We start with a nanobody of 117 residues, modelled against bacterial ribosome-binding factor A, with its loops and part of its framework lying across the target's strands and a neighbouring helix.

Here is the target: METQRQKKISSLIQKEVANLISADLRRGGSKNLVISVTQARVSPDLSLCKIYLSIFPSKVSSENLSLIQSNAPRIKHDLSGVLKNHLRKVPELAFFLDDSLDYIDSVEDSIQNPDNPIRG

And here is the starting binder: QVQLQESGGGLVQPGGSLRLSCAASGSISSDNDMGWYRQAPGKQREPVAISLSDGSGVYAEPVKGRFTISRDNAQNKVYLQMNSLKPEDTAVYYCWLYDLGTARQSWGQGTQVTVSS

Co-folded model of the target and the binder:
Amino acid sequence: METQRQKKISSLIQKEVANLISADLRRGGSKNLVISVTQARVSPDLSLCKIYLSIFPSKVSSENLSLIQSNAPRIKHDLSGVLKNHLRKVPELAFFLDDSLDYIDSVEDSIQNPDNPIRG
Amino acid sequence: QVQLQESGGGLVQPGGSLRLSCAASGSISSDNDMGWYRQAPGKQREPVAISLSDGSGVYAEPVKGRFTISRDNAQNKVYLQMNSLKPEDTAVYYCWLYDLGTARQSWGQGTQVTVSS
């Protein structure tokens, strides 16, 4: 359960991390790769933010997740300027692949549904 | 508040062609990615082709050389030309938009594509 403050901070982090990753991809010339930040969830004490990524094509997802994770300190540093009026300390960032389309359906629908063609 | 509306699905024979269209409306940043995902019965939804905001396209391996994505940025529309269709392409095809200004995804309701004799 997220508080209004957690939701606000999560939205700001999601937006800014998405912008930073997108800018890095364009600057590096990575034309065969799409990375989307699909969700950010900050912890209740605001010390950690889990960031979920969709990486396409999937065959390069583990490699690119590892590269983004290794770059987390730079991303955190770049966030500090954007978040300075909202937080005294930027949370630690943890990055995960978003394969959550199935897990979201499983939580909402307690039935064993291996693939739901309608997803919101 | 983005609305996506797909069209162009249907029934086609193997080797045939279809062109999917998707129109986006609502409050959309000028910097956005648009594309297509699909979901076959019993499978997870998977990306098919995505047109980046700079116009370049990224394709799933099974569709390379057969499918072509294009977009009209002035009208916020994306198109998927599907040639040399195979029974394995049978799925519900979903239009997808990722707004780089807000980092929010939007999904269409889907359009059925069926490739069968």

All the structures and binding outcomes here come from computation, not from measurement. Numbering runs sequentially along each chain, with no antibody scheme.

The binder's CDR2 loop lays Ile50, Leu52 and Val58 against target Val34, while Ile50, Val58 and the framework's Pro47 and Ala60 gather around target Phe56. In CDR3, Tyr98 hydrogen-bonds to the backbone of target Val37, and Ala103 and Arg104 bond to target Gln14 and Ser11, respectively. From CDR1, Asp31 forms a salt bridge with target Arg26. We compare each design with the best so far, which we call the reference.

Our first design changes Ile50 to Trp, Tyr59 to Trp and Leu100 to Ser. Relative to the reference, this makes the predicted interaction far weaker. Ile50 sits against target Val34 and Phe56, whereas the other two only graze the target. A tryptophan may be too bulky for that hydrophobic patch, but the variant has no reliable pose to inspect. We keep the starting design.

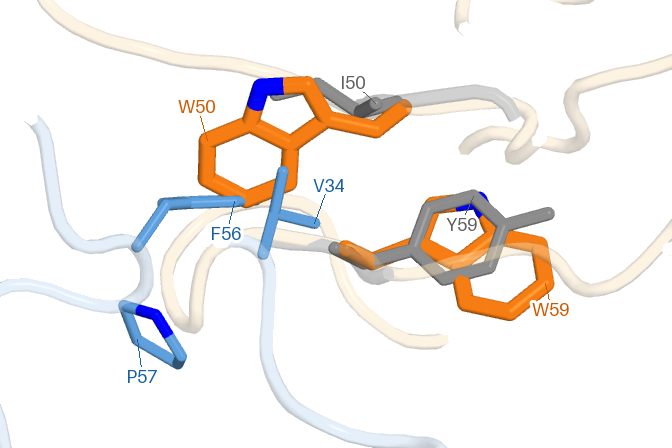
Ile50 to Trp and Tyr59 to Trp are laid onto the reference pose near target Val34 and Phe56, with old side chains gray, new ones orange and target residues blue. Throughout, dashed lines are the polar contacts of just the one model drawn; the description keeps to bonds found in a majority of the models.

Next come Asp54 to Asn, Leu100 to Phe and Arg104 to Gly. This variant is predicted to bind far worse, and it cannot be placed with confidence. Glycine removes the side chain that bonds to target Ser11 and may loosen CDR3, while phenylalanine adds bulk beside the target helix. Either could contribute.

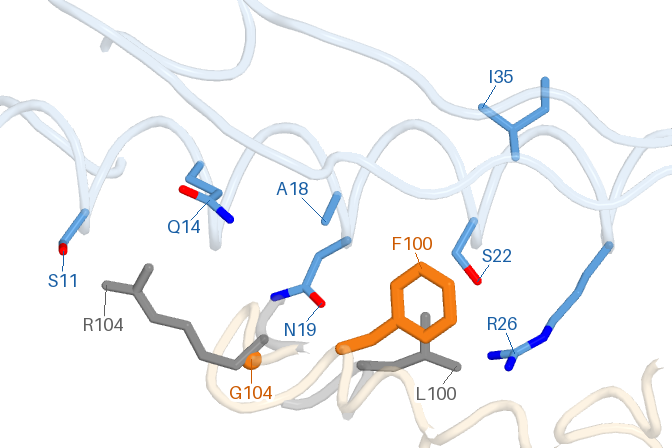
Leu100 to Phe and Arg104 to Gly are overlaid on the reference pose near target Ser11, Ser22 and Arg26.

If the binder takes on Leu52 to Ile and Gly101 to Val, its engagement is expected to be greatly enhanced. The pose shifts. Where Gly101 only brushed target Lys15, the backbone of Val101 hydrogen-bonds to target Asn19, and binder Leu100 settles against target Ser22. Ile52 touches target Val34 more lightly than leucine did. A better seat on the helix may explain the gain, though we cannot separate the two changes. Both go into the new reference.

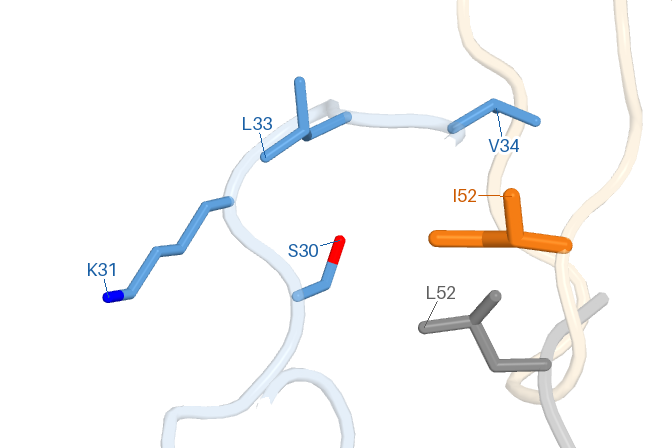
Leu52 to Ile is shown beside target Ser30, Leu33 and Val34.

With Asp31 to Ile and Ser56 to Pro, the modelled binder engages the target much less strongly than the reference does. Neither original residue has a steady contact in this reference. Ile31 now grazes target Arg26, Pro56 rests on target Lys31, and Ile52 closes on target Val34, but the pose moves and Leu100 loses its packing on target Ser22. The added contacts apparently do not pay for the rearrangement.

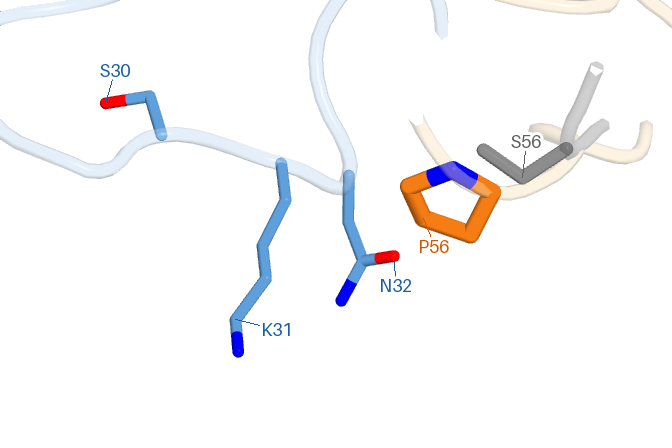
Ser56 to Pro appears with target Ser30, Lys31 and Asn32.

Changing Ile50 to Met and Trp96 to Lys makes the computed interaction far weaker, with no dependable pose. Methionine replaces a compact, branched side chain on target Val34 and Phe56. Trp96 only skims target Val34 and Ser36, but lysine would bring a charge close to that nonpolar patch, which may be costly.

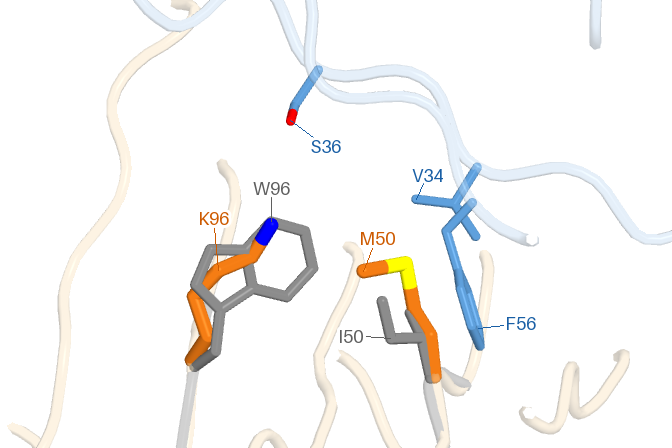
Ile50 to Met and Trp96 to Lys are laid onto the reference pose by target Val34, Ser36 and Phe56.

The variant with Ile50 to Val and Tyr98 to Ser is predicted to bind far worse. Both side chains shrink. Valine offers less surface to target Val34 and Phe56, and serine is probably too short to cover target Ser36 or reach the Val37 backbone. That is inference, since the new pose is uncertain.

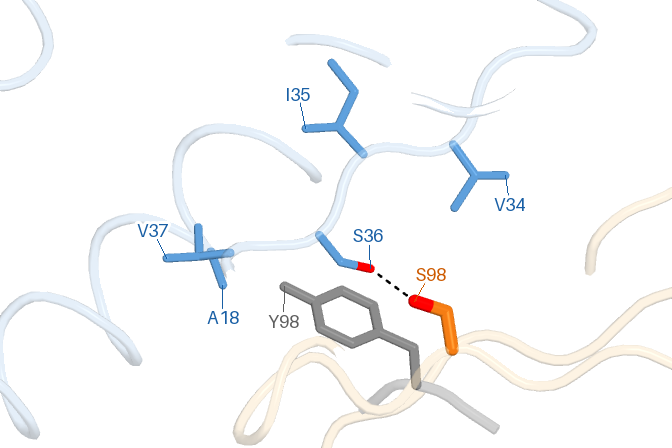
Tyr98 to Ser is shown with target Ile35, Ser36 and Val37.

If we return Ile52 to Leu and add Tyr59 to Ile and Tyr98 to Ile, engagement is expected to be severely impaired. No trustworthy pose emerges. Binder positions 52 and 59 make only glancing contacts in the reference, so the likeliest cost is the loss of the Tyr98 ring and its hydrogen bond.

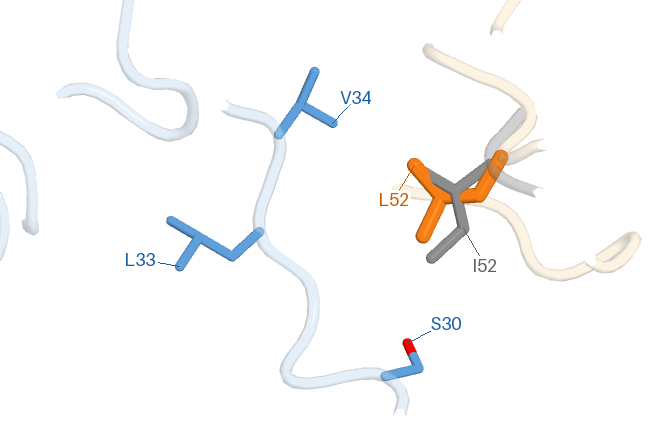
Ile52 to Leu is overlaid on the reference pose beside target Ser30, Leu33 and Val34.

Carrying Asp31 to Glu and Tyr98 to Leu, the binder is predicted to engage much less strongly than the reference, and its placement is unresolved. Glutamate keeps the charge at a position that currently has no steady partner. Leucine is hydrophobic, but its side chain cannot bond to the backbone of target Val37, so suspicion again falls on position 98.

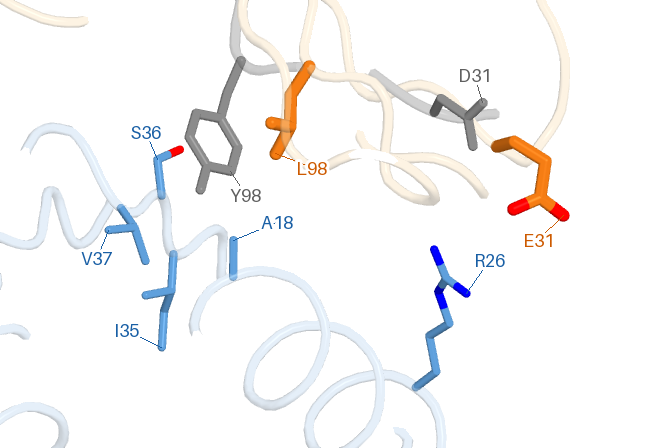
Tyr98 to Leu and Asp31 to Glu appear with target Arg26, Ser36 and Val37.

Now consider Tyr98 to Phe with Leu100 to Trp. Together they make the predicted interaction far weaker. Phenylalanine keeps the ring that lies on target Ser36 but lacks the hydroxyl, and tryptophan may crowd target Ser22, where leucine fits. Without a credible pose, we cannot divide the blame.

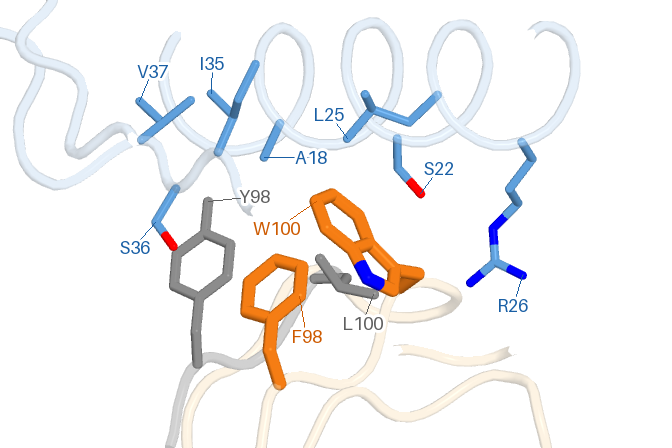
Leu100 to Trp and Tyr98 to Phe are shown near target Ser22, Arg26, Ser36 and Val37.

The design with Asp54 to Glu, Leu100 to Phe and Ala103 to Ser is computed to bind far worse, and it finds no convincing pose. Asp54 has no steady contact to lose, but Leu100 rests on target Ser22 and Ala103 on target Gln14. A rigid ring at one and a polar group at the other may disturb how CDR3 meets the helix.

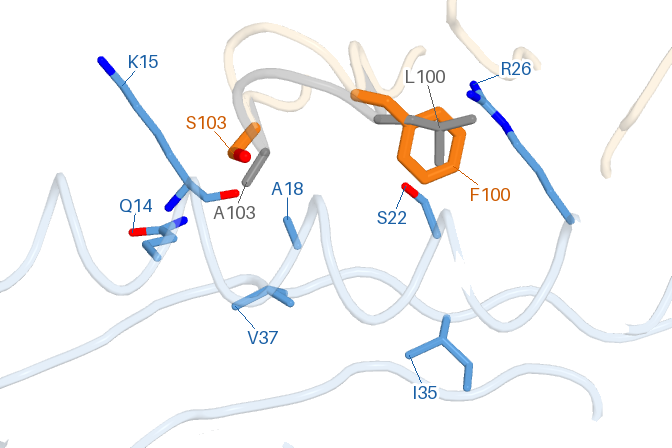
Leu100 to Phe and Ala103 to Ser are laid onto the reference pose near target Gln14, Ala18 and Ser22.

If the binder takes on Ile52 to Arg and Val101 to Ser, its predicted engagement is enhanced. Where isoleucine made only light contact, arginine hydrogen-bonds to the backbone of target Ser30 and Leu33 and lies against Lys31 and Val34. A long side chain tipped with hydrogen-bond donors suits a loop's exposed carbonyls. This seems to outweigh the losses at the helix, where position 101 gives up its bond to target Asn19 and Leu100 its packing on target Ser22. This design becomes the reference.

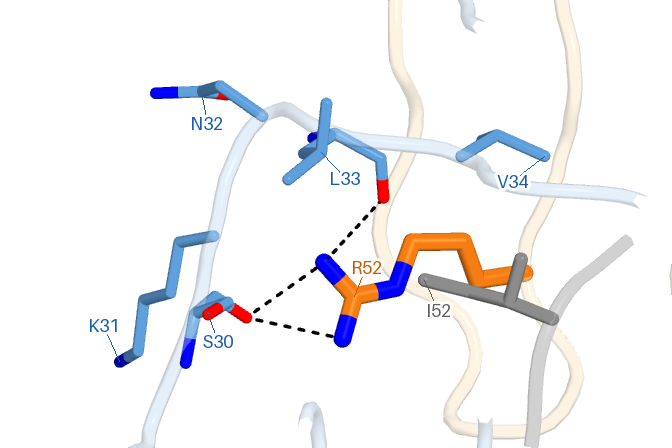
Ile52 to Arg is shown against the target stretch from Ser30 to Val34.

With Arg52 to Lys, Ser101 to Val and Arg104 to Gln, the modelled binder engages more strongly than that reference. Lysine keeps the backbone bonds to target Ser30 and Leu33, and now leans on Leu33 and Val34. Val101 only brushes the helix, as serine did. Gln104 grazes target Gln14, replacing an arginine that no longer had a steady contact, and binder Trp107 loses its packing on target Leu101. These small differences do not clearly explain the gain. All three changes are carried forward.

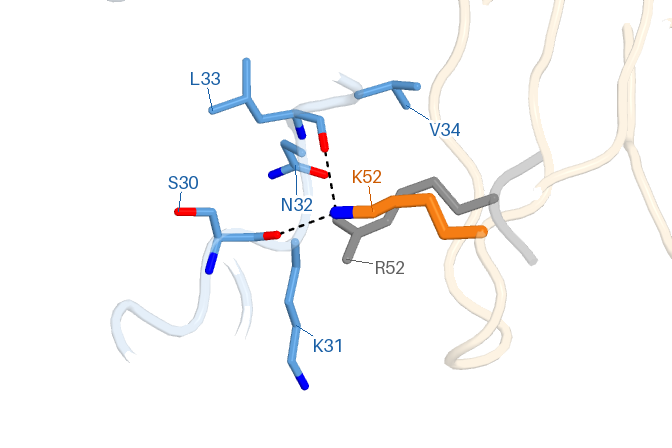
Arg52 to Lys appears beside target Ser30, Leu33 and Val34.

Changing Thr102 to Tyr and Ala103 to Leu makes the predicted interaction far weaker and leaves the pose undetermined. Thr102 hardly meets target Lys15, but Ala103 sits against target Gln14 and bonds to it through its own backbone. Enlarging both neighbours may prevent that close approach.

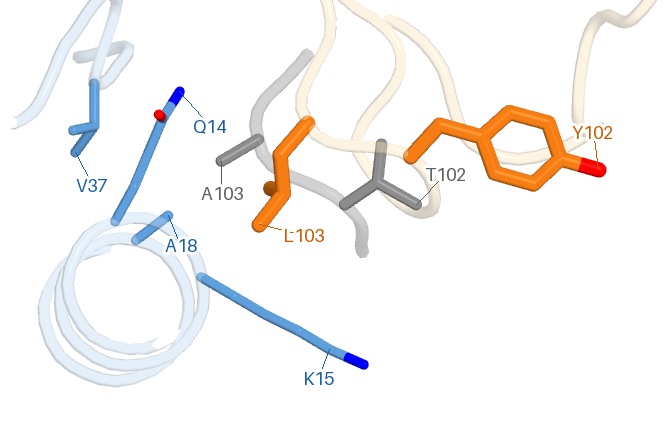
Ala103 to Leu and Thr102 to Tyr are shown with target Gln14, Lys15 and Ala18.

The variant with Lys52 to His and Ala103 to Tyr is predicted to bind worse. Tyrosine keeps the backbone bond to target Gln14, spreads along the helix and bonds to Asn19, so a large residue can fit here. The pose shifts, and binder Asp54 gains a salt bridge with target Lys31. Histidine, however, trades lysine's bonds to target Ser30 and Leu33 for one to the Lys31 backbone. That trade, or the shift itself, may cost more than the new contacts return.

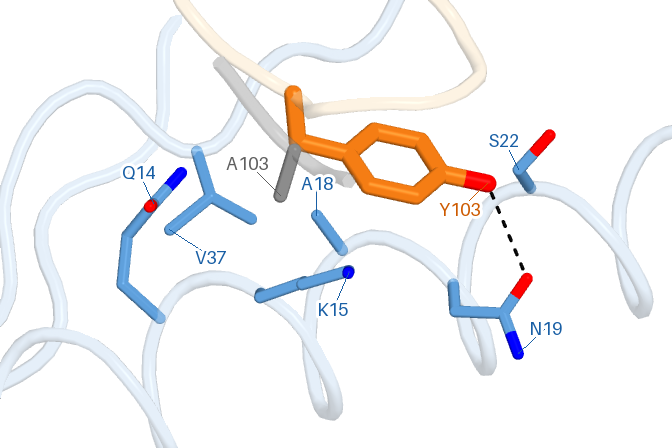
Ala103 to Tyr appears alongside target Gln14, Lys15, Ala18, Asn19 and Ser22.

If we change Tyr59 to Val and Tyr98 to His, engagement is expected to be badly impaired. Tyr59 only skims target Phe56. Histidine is aromatic and polar, but it is shorter than tyrosine and may not reach the backbone of target Val37. We have no reliable pose in which to check.

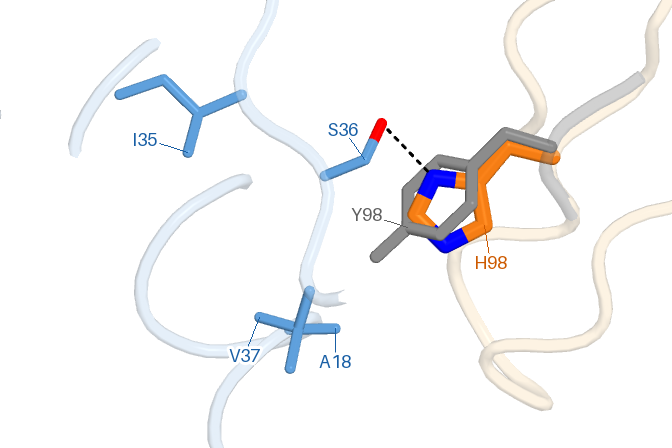
Tyr98 to His is shown near target Ala18, Ser36 and Val37.

With Lys52 to Arg and Gly57 to Leu, the binder is computed to engage less strongly than the reference. Arginine keeps the bonds to the target loop but loses the packing on Leu33, and Leu57 merely brushes target Lys31 and Asn32. Lysine may fit better, or CDR2 may need glycine's flexibility.

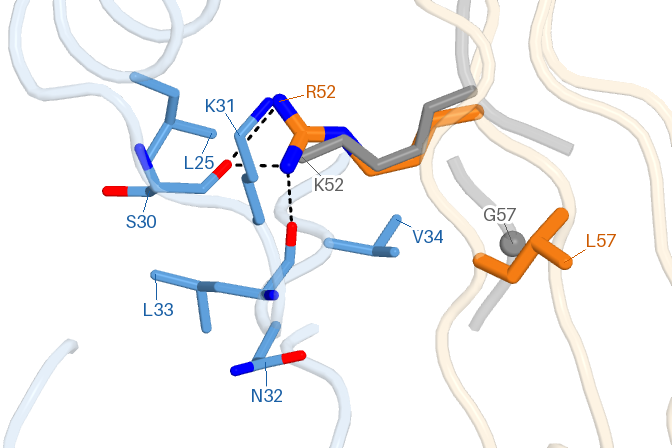
Lys52 to Arg and Gly57 to Leu appear by the target stretch from Ser30 to Val34.

Relative to the reference, Tyr59 to Trp with Leu100 to Gln makes the predicted interaction weaker. Position 59 still only grazes target Phe56. Gln100 hydrogen-bonds to target Ser22, which leucine touched lightly, and binder Val58 gains packing on target Leu33. The contacts do not account for the decline.

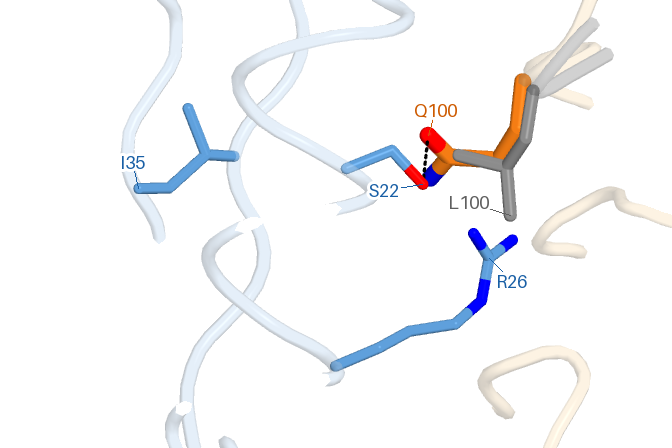
Leu100 to Gln is shown with target Ser22, Arg26 and Ile35.

The variant with Tyr98 to Phe and Thr102 to Val is predicted to bind far worse. Phe98 lies on target Ser36 and Val37, but the hydrogen bond to the Val37 backbone is gone. Val102 brushes target Lys15 just as threonine did. New framework contacts, from Gln44 to target Asp102 and Arg45 to target Leu101, do not rescue it. This is our clearest hint that the tyrosine hydroxyl matters, although the second change prevents proof.

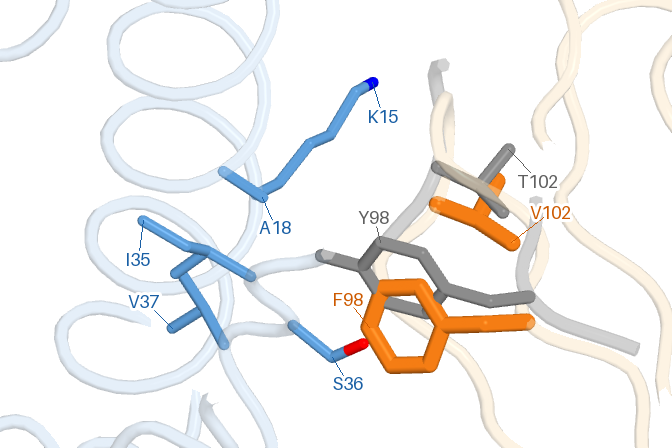
Tyr98 to Phe and Thr102 to Val appear with target Lys15, Ser36 and Val37.

The best design overall therefore differs from the start by Leu52 to Lys, Gly101 to Val and Arg104 to Gln. It is predicted to bind far better than the starting nanobody, and its interface is modelled with confidence.

Here is its sequence: QVQLQESGGGLVQPGGSLRLSCAASGSISSDNDMGWYRQAPGKQREPVAISKSDGSGVYAEPVKGRFTISRDNAQNKVYLQMNSLKPEDTAVYYCWLYDLVTAQQSWGQGTQVTVSS

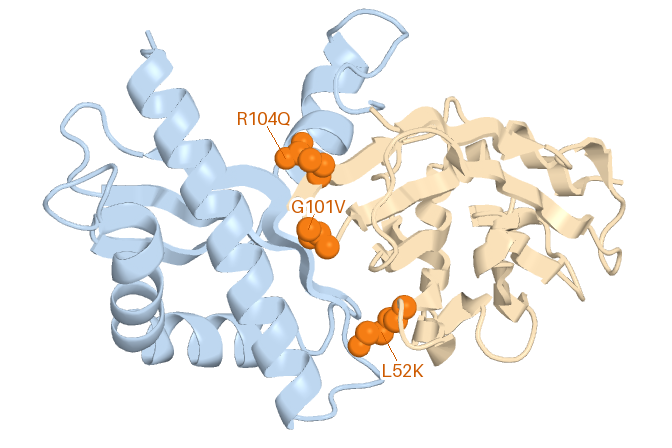
The whole final complex shows the target in pale blue and the binder in pale orange, with the changed side chains Lys52, Val101 and Gln104 as orange spheres.

So what does this target want from a binder? The changes always came in groups, so each preference is an inference. The predictions favor a hydrophobic cover for target Val34 and Phe56, built from binder Ile50 and Val58 with Pro47 and Ala60 alongside. They favor tyrosine at binder position 98, with its ring on target Ser36 and its hydroxyl reaching the Val37 backbone. At position 52 they favor a long hydrogen-bond donor, lysine in the best design, that reaches the backbone of target Ser30 and Leu33. Along the helix, the favored binder keeps Ala103 against target Gln14 and Asp31 paired with target Arg26, with Leu100 and Val101 in light contact.

The predictions argue against replacing binder Tyr98 or Ile50, even conservatively, and no design with an aromatic or polar residue in place of Leu100 comes out ahead. They also caution against adding bulk just to collect contacts, since several designs gain new contacts and are still predicted to bind worse.